Interviewer: The target is a bacterial Activator of Hsp90 ATPase homologue 1/2-like C-terminal domain-containing protein: MKSEIKISGDRLQITRVFHAPRALVFGWWTQAEKLRQWSGCKQATACEIVMDFRVGGGFTQKMQIAVNGGTCEFSFSGTYQEIVDPERIVYRADFGNVATRVTVEFFEEGQHTKVVLTHEGFPDESFCKNVSQGTSESLDKLDVLMAGQAMVSPL

The starting minibinder is: GPSLVFRSSPGIVLRIRKSPTGDELVIEFLNPDGDPDDAFPTMRMPRAAPDDPNRPRTNEEIVDDMVEALAIVLGEDDDAELREALREVLDQ

Predicted complex (target, then binder):
């Protein structure tokens, strides 16, 4: 499914529907092993995640990005501010000296889940547009993983 | 080798250099106090082509590839001054 993206000043909002139950979709944000599989833009080649998924808990994400024959390392860290399982996650995300906030909301729509991700506090709209592309690409990867997960059953 | 400092946007400072062996173009992302940025410390672009490690890219290929990489990673616009800074370092 495609993401719907709205950008206004220092804030982006991404809406996406996943063809899976809300508890399952929520679970992909809550474990380092799962998040490691989909977090990052499409050029991300490795991802290390350390997280303590509780209010007041911290996290760090570090990824390698391969782009146009070059490489870079991208990392950010933050703190979980609110967790309402399976409905909402709010966390601070710090990109160096840029402090931002992410709100992820999960809504039931029949047997599907609508995710509304709001990311705010960007220094300018250009930064916001770039992050929105990377976030949308991460959600594309998640969509593929959830479809493939249904096909894989270890005996 | 020699390096060049380029101010890209508010709060973003680039230090452009070659690696010590000369086989990579390196961009260091600096915070205002001159230390590497915690989120994006460096980007490295090797001379070798991505599809053939035995084929060196031309300086213009590296400039084009780096400018596109910066757009992808940081949202930096294609900028004639940035391109010239990259060429200046590569020509040294």
């Amino acid at each position: 499914m495609k993401s719907e993206i709205k950008i206004s000043g220092d804030r982006l909002q991404i809406t996406r529907v996943f063809h899976a139950p809300r508890a399952l979709v929520f679970g992909w944000w809550t474990q380092a092993e799962k998040l490691r599989q989909w977090s990052g833009c499409k050029q991300a080649t490795a991802c290390e995640i350390v997280m303590d998924f509780r209010v007041g808990g911290g996290f760090t994400q570090k990824m390698q990005i391969a782009v146009n024959g070059g490489t870079c390392e991208f990392s950010f860290s933050g703190t979980y501010q609110e967790i309402v399982d399976p409905e909402r996650i709010v966390y601070r995300a710090d990109f160096g000296n840029v402090a931002t906030r992410v709100t992820v909301e999960f809504f039931e729509e029949g047997q599907h889940t609508k995710v509304v991700l709001t990311h705010e506090g960007f220094p300018d709209e250009s930064f916001c547009k770039n992050v929105s592309q990377g976030t949308s690409e991460s959600l594309d990867k998640l969509d593929v993983l959830m479809a493939g997960q249904a096909m894989v059953s270890p005996l | 080798g020699p390096s060049l400092v380029f101010r890209s946007s508010p709060g973003i400072v680039l230090r452009i250099r070659k690696s010590p062996t000369g086989d990579e173009l390196v961009i260091e992302f600096l915070n205002p106090d001159g230390d590497p940025d915690d989120a994006f410390p460096t980007m490295r672009m090797p001379r070798a082509a991505p599809d053939d490690p035995n084929r060196p890219r031309t300086n213009e290929e590296i400039v084009d590839d780096m400018v596109e990489a910066l757009a992808i990673v940081l949202g930096e616009d294609d900028d004639a001054e940035l391109r010239e800074a990259l060429r200046e370092v590569l020509d040294q």

Designer: All structures and binding outcomes here are computed, and none is measured.

Interviewer: The first trial changes the binder with R44N and R57W. R44 pairs backbones with target T71, while R57 hydrogen-bonds to the backbone of target N68 and G69. What happens?

Designer: The pair is predicted to diminish binding sharply. No reliable bound arrangement emerges, so contacts cannot explain why.

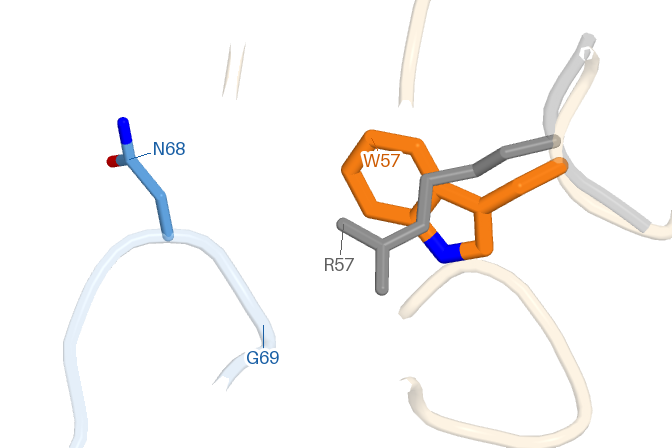
R57W near target N68 and G69, with the variant overlaid on the earlier pose, the old side chain gray, the new orange and target residues blue. These views use one predicted model apiece and draw its polar contacts as dashes; the text counts only contacts that most of the models share.

Interviewer: Back on the starting design, what about P41S and L74P? Strand residue P41 only grazes target E73, as loop residue L74 does target N130.

Designer: They are predicted to boost binding, giving the best design so far. The binder shifts, and S41 hydrogen-bonds to target E73's backbone and meets target F74. P74 nestles against target F74, F127 and V131. Covering that hydrophobic patch probably helps, though neither change is isolated.

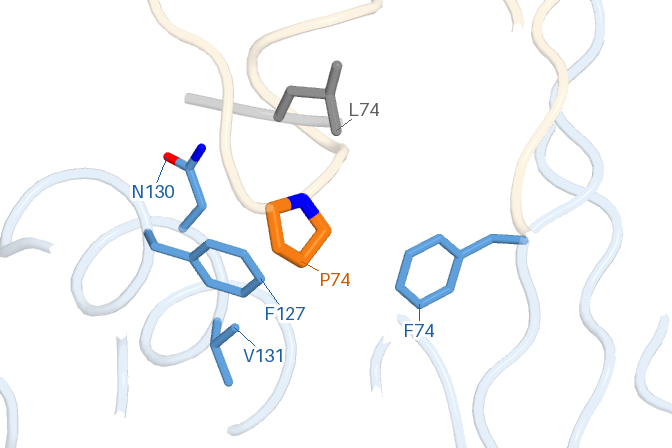
L74P with target F74, F127, N130 and V131.

Interviewer: And adding M43V and A69L? Strand residue M43 rests on target C72, and helix residue A69 on target V67.

Designer: Together they are predicted to be beneficial, and both carry forward. V43 keeps its contact, while L69 spans target V67, G70 and T71, perhaps filling space that alanine leaves empty.

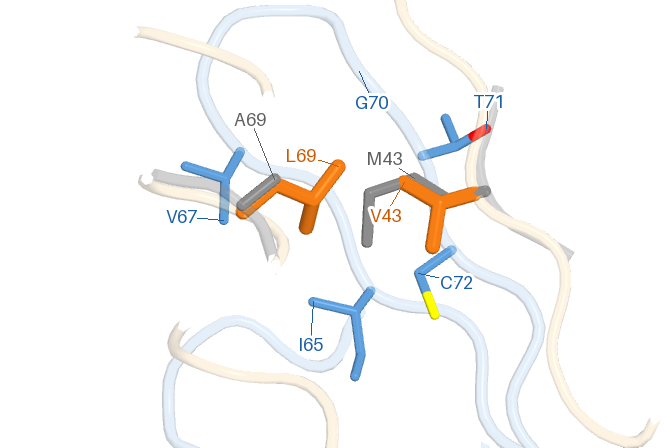
A69L and M43V with target I65, V67, G70, T71 and C72.

Interviewer: How about R57H and D65S? R57 bonds to target N68's backbone, and helix residue D65 lies against that same asparagine.

Designer: This is predicted to be strongly deleterious. Neither replacement holds a lasting contact, suggesting that the grip on this target loop matters.

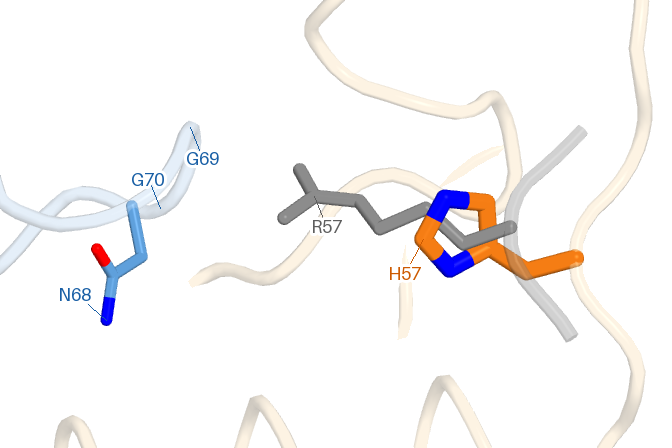
R57H with target N68, G69 and G70.

Interviewer: What if R57S comes with F40T? Strand residue F40 lies on target F95 and G96, and its backbone bonds to target S75.

Designer: The combination is predicted to diminish binding. The binder sits differently, with T40 pairing backbones with target S77 and S57 only brushing target N68. Both side chains may be too short for their old roles.

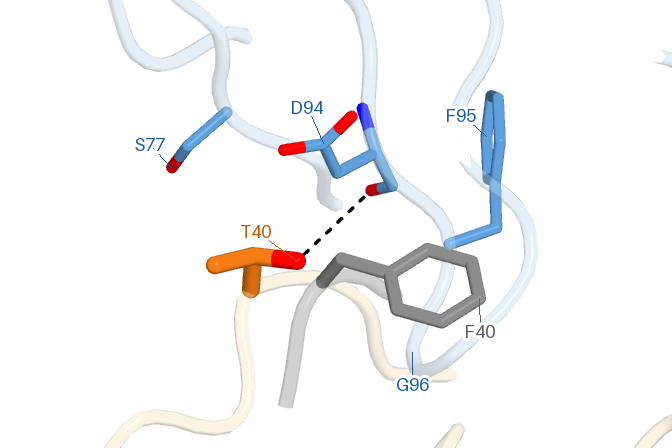
F40T with target S77, D94, F95 and G96, the old binder overlaid on the new pose.

Interviewer: And M45L with D65S? Strand residue M45 touches target G70, and D65 touches target N68.

Designer: They are predicted to diminish binding greatly. Both replacements merely skim the target loop, and binder L69 loses target T71, so looser packing is a plausible cause.

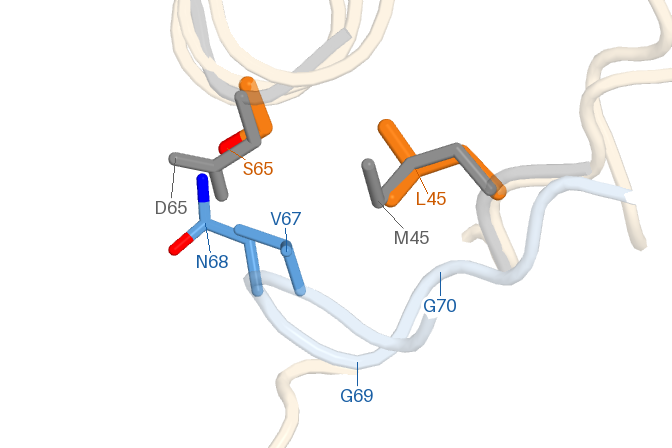
M45L and D65S with target V67, N68, G69 and G70.

Interviewer: Next come N31P and the reversal P74L. Loop residue N31 contacts target G96 and N97, bonding to the latter's backbone, while P74 covers the hydrophobic patch.

Designer: That trial is predicted to be deleterious. P31 meets target N97 and V98 without the hydrogen bond, and L74 again just grazes target N130. Leaving the patch probably contributes.

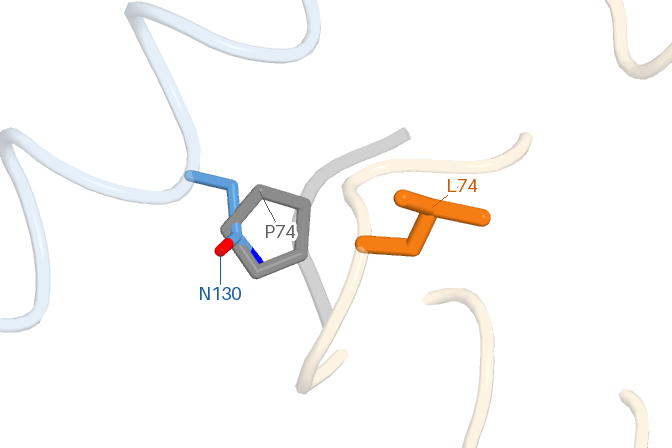
P74L with target N130, the old binder overlaid on the new pose.

Interviewer: What about R44N and D65T, where the old residues contact target T71 and N68, respectively?

Designer: These changes are predicted to be highly deleterious. Both contacts survive, so the cause is unclear, although elsewhere binder I12 loses target V98 and F127.

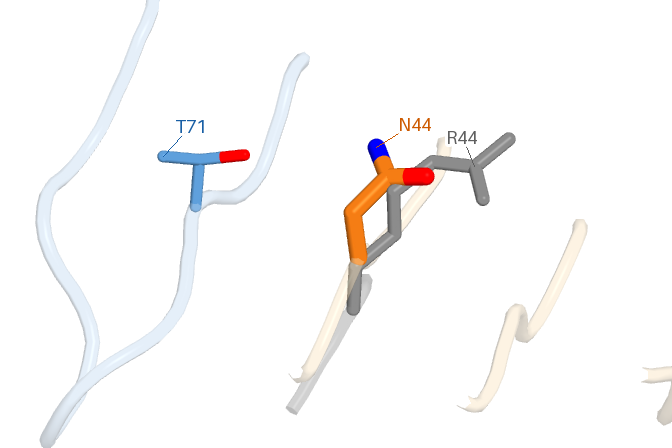
R44N with target T71.

Interviewer: And N31D with R57N? The old residues bond to the target backbone at N97 and N68, respectively.

Designer: The pair is predicted to diminish binding. D31 still bonds to target N97, but N57 has no stable partner and binder D65 loses target N68. Arginine's reach may be what is missing.

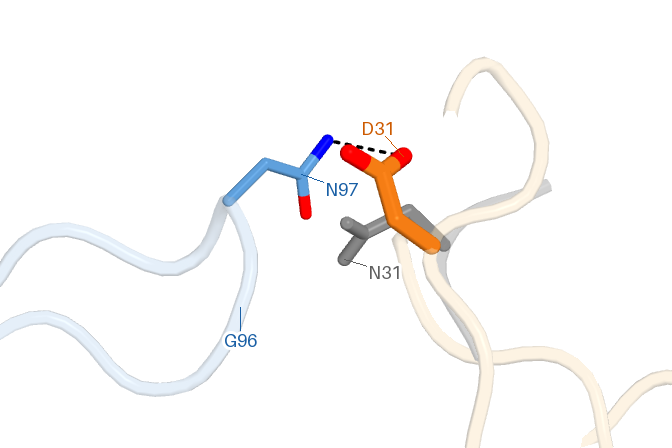
N31D with target G96 and N97.

Interviewer: How do M45I and L69I fare? M45 touches target G70, and L69 spans target V67, G70 and T71.

Designer: They are predicted to be deleterious. The isoleucines keep those contacts except target T71. Branching nearer the backbone might fit this loop less well.

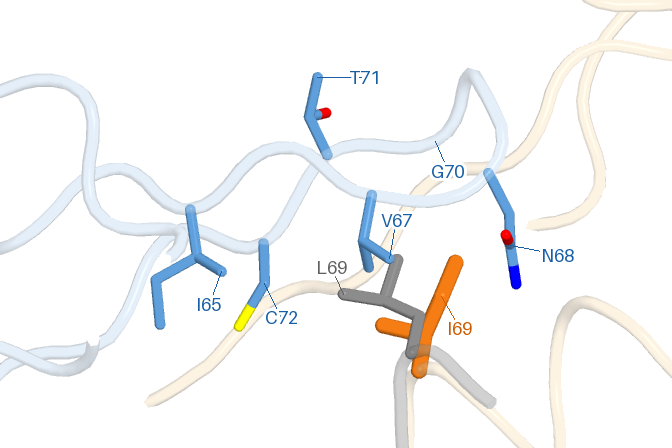
L69I with target I65, V67, N68, G70, T71 and C72.

Interviewer: What does E76V do alone? This loop glutamate bonds through its backbone to target N130.

Designer: It is predicted to boost binding and joins the best design so far. V76 has no persistent target contact, so the benefit looks indirect. Binder P10 gains target F127, binder P32 gains target N97, and binder S41 moves its hydrogen bond to target S75's backbone.

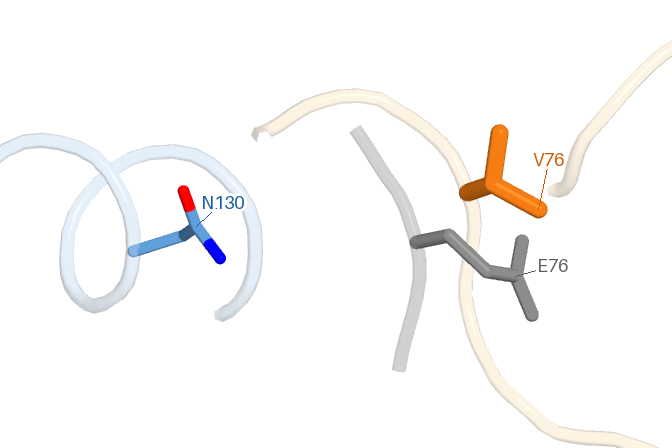
E76V with target N130.

Interviewer: From there, what about F40Q and P50T? F40 covers target F95 and G96, and loop residue P50 rests on target N68.

Designer: They are predicted to diminish binding severely. Q40 holds no steady contact, and T50 hardly reaches the target loop. Polar glutamine is probably a poor substitute for an aromatic ring here.

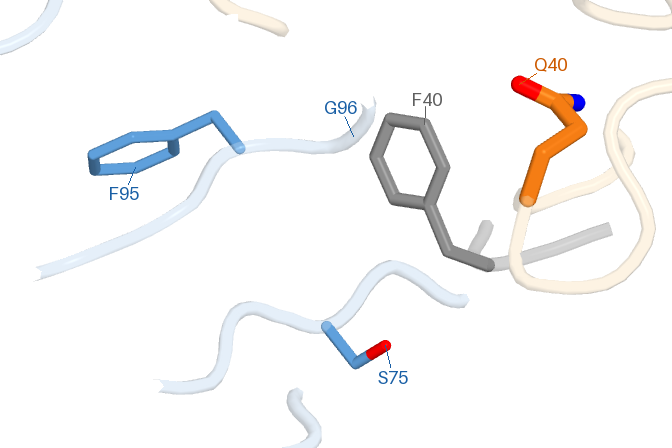
F40Q with target S75, F95 and G96.

Interviewer: And E68K, reversing the charge of a helix residue that hydrogen-bonds to target N68?

Designer: It is predicted to be neutral and is not kept. K68 only brushes that asparagine, suggesting the bond is dispensable.

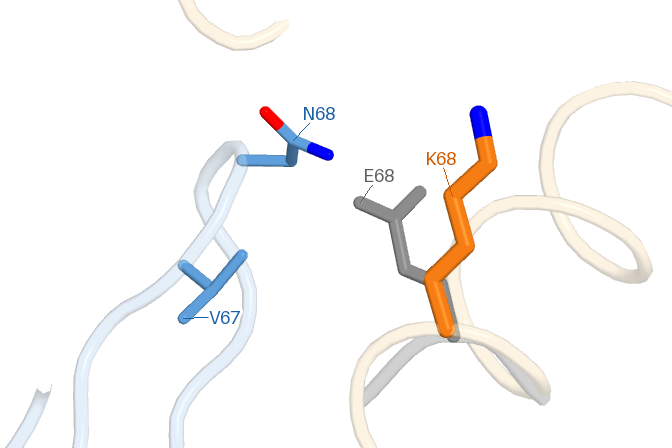
E68K with target V67 and N68.

Interviewer: What about N31D with P32A? N31 now only grazes target G96, while P32 sits against target N97.

Designer: This trial is predicted to be strongly deleterious. D31 scarcely meets target N97, A32 loses steady contact, and bonds along the binder's pairing strand rearrange. Proline's rigidity may help position this region.

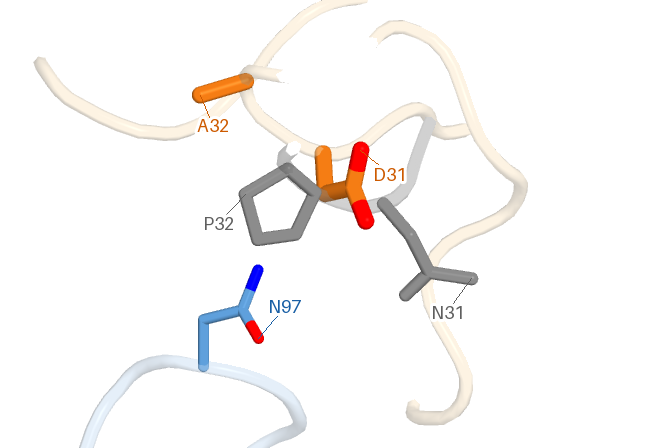
P32A and N31D with target N97, the old binder overlaid on the new pose.

Interviewer: How does D65L fare, replacing the aspartate against target N68?

Designer: By itself, it is predicted to diminish binding. L65 keeps that contact, but binder I72 loses target V67 and binder P10 loses target F127. Aspartate may suit the polar asparagine better, consistent with the paired serine and threonine trials if its charge matters.

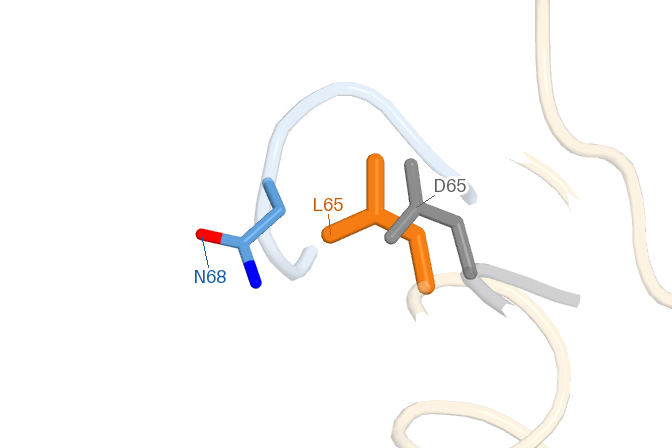
D65L with target N68.

Interviewer: And F40A with M45L? F40 lies on target F95 and G96, and M45 on target G70.

Designer: Together they are predicted to be highly deleterious. A40 retains the backbone bond to target S75 but loses the ring's packing, and L45 only skims target N68 and G70. Backbone bonding alone seems insufficient.

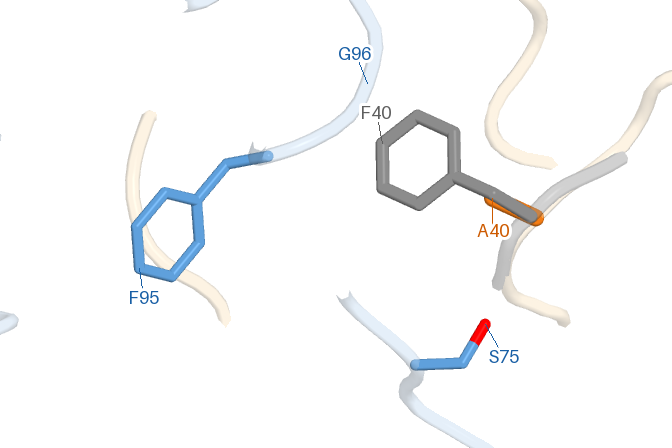
F40A with target S75, F95 and G96.

Interviewer: Which design is best overall?

Designer: The one carrying P41S, M43V, A69L, L74P and E76V, which together are predicted to boost binding greatly over the start: GPSLVFRSSPGIVLRIRKSPTGDELVIEFLNPDGDPDDAFSTVRMPRAAPDDPNRPRTNEEIVDDMVELLAIVPGVDDDAELREALREVLDQ

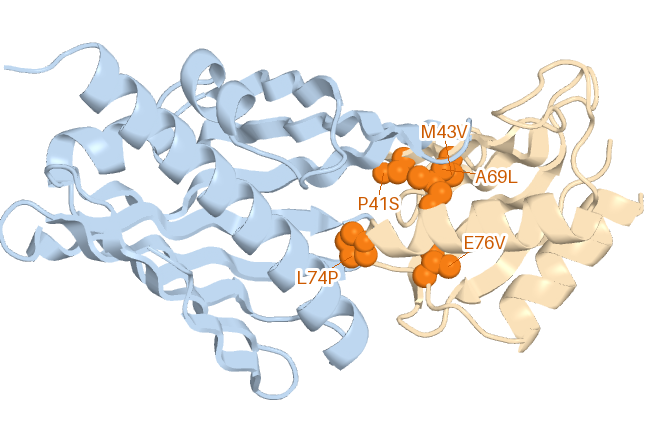
The final complex, with the target pale blue, the binder pale orange and side chains that differ from the start as orange spheres.

Interviewer: What does this target want from a binder?

Designer: The predictions favor a strand whose backbone, at F40, T42 and R44, bonds to target S75, E73 and T71, with S41 adding a hydrogen bond. Around it they favor hydrophobic packing: aromatic F40 on target F95, compact P74 on target F74, F95, F127 and V131, and V43, flexible M45 and L69 along target V67 to C72. At target N68, they prefer aspartate at binder position 65 and a long arginine at 57, while position 68 tolerates lysine. Valine is favored over glutamate at binder position 76.

They disfavor removing the binder's ring at 40, shortening R44 or R57, branching at 45, and replacing D65, P32 or P74. Apart from D65, those warnings come from paired changes, so each residue's share remains uncertain.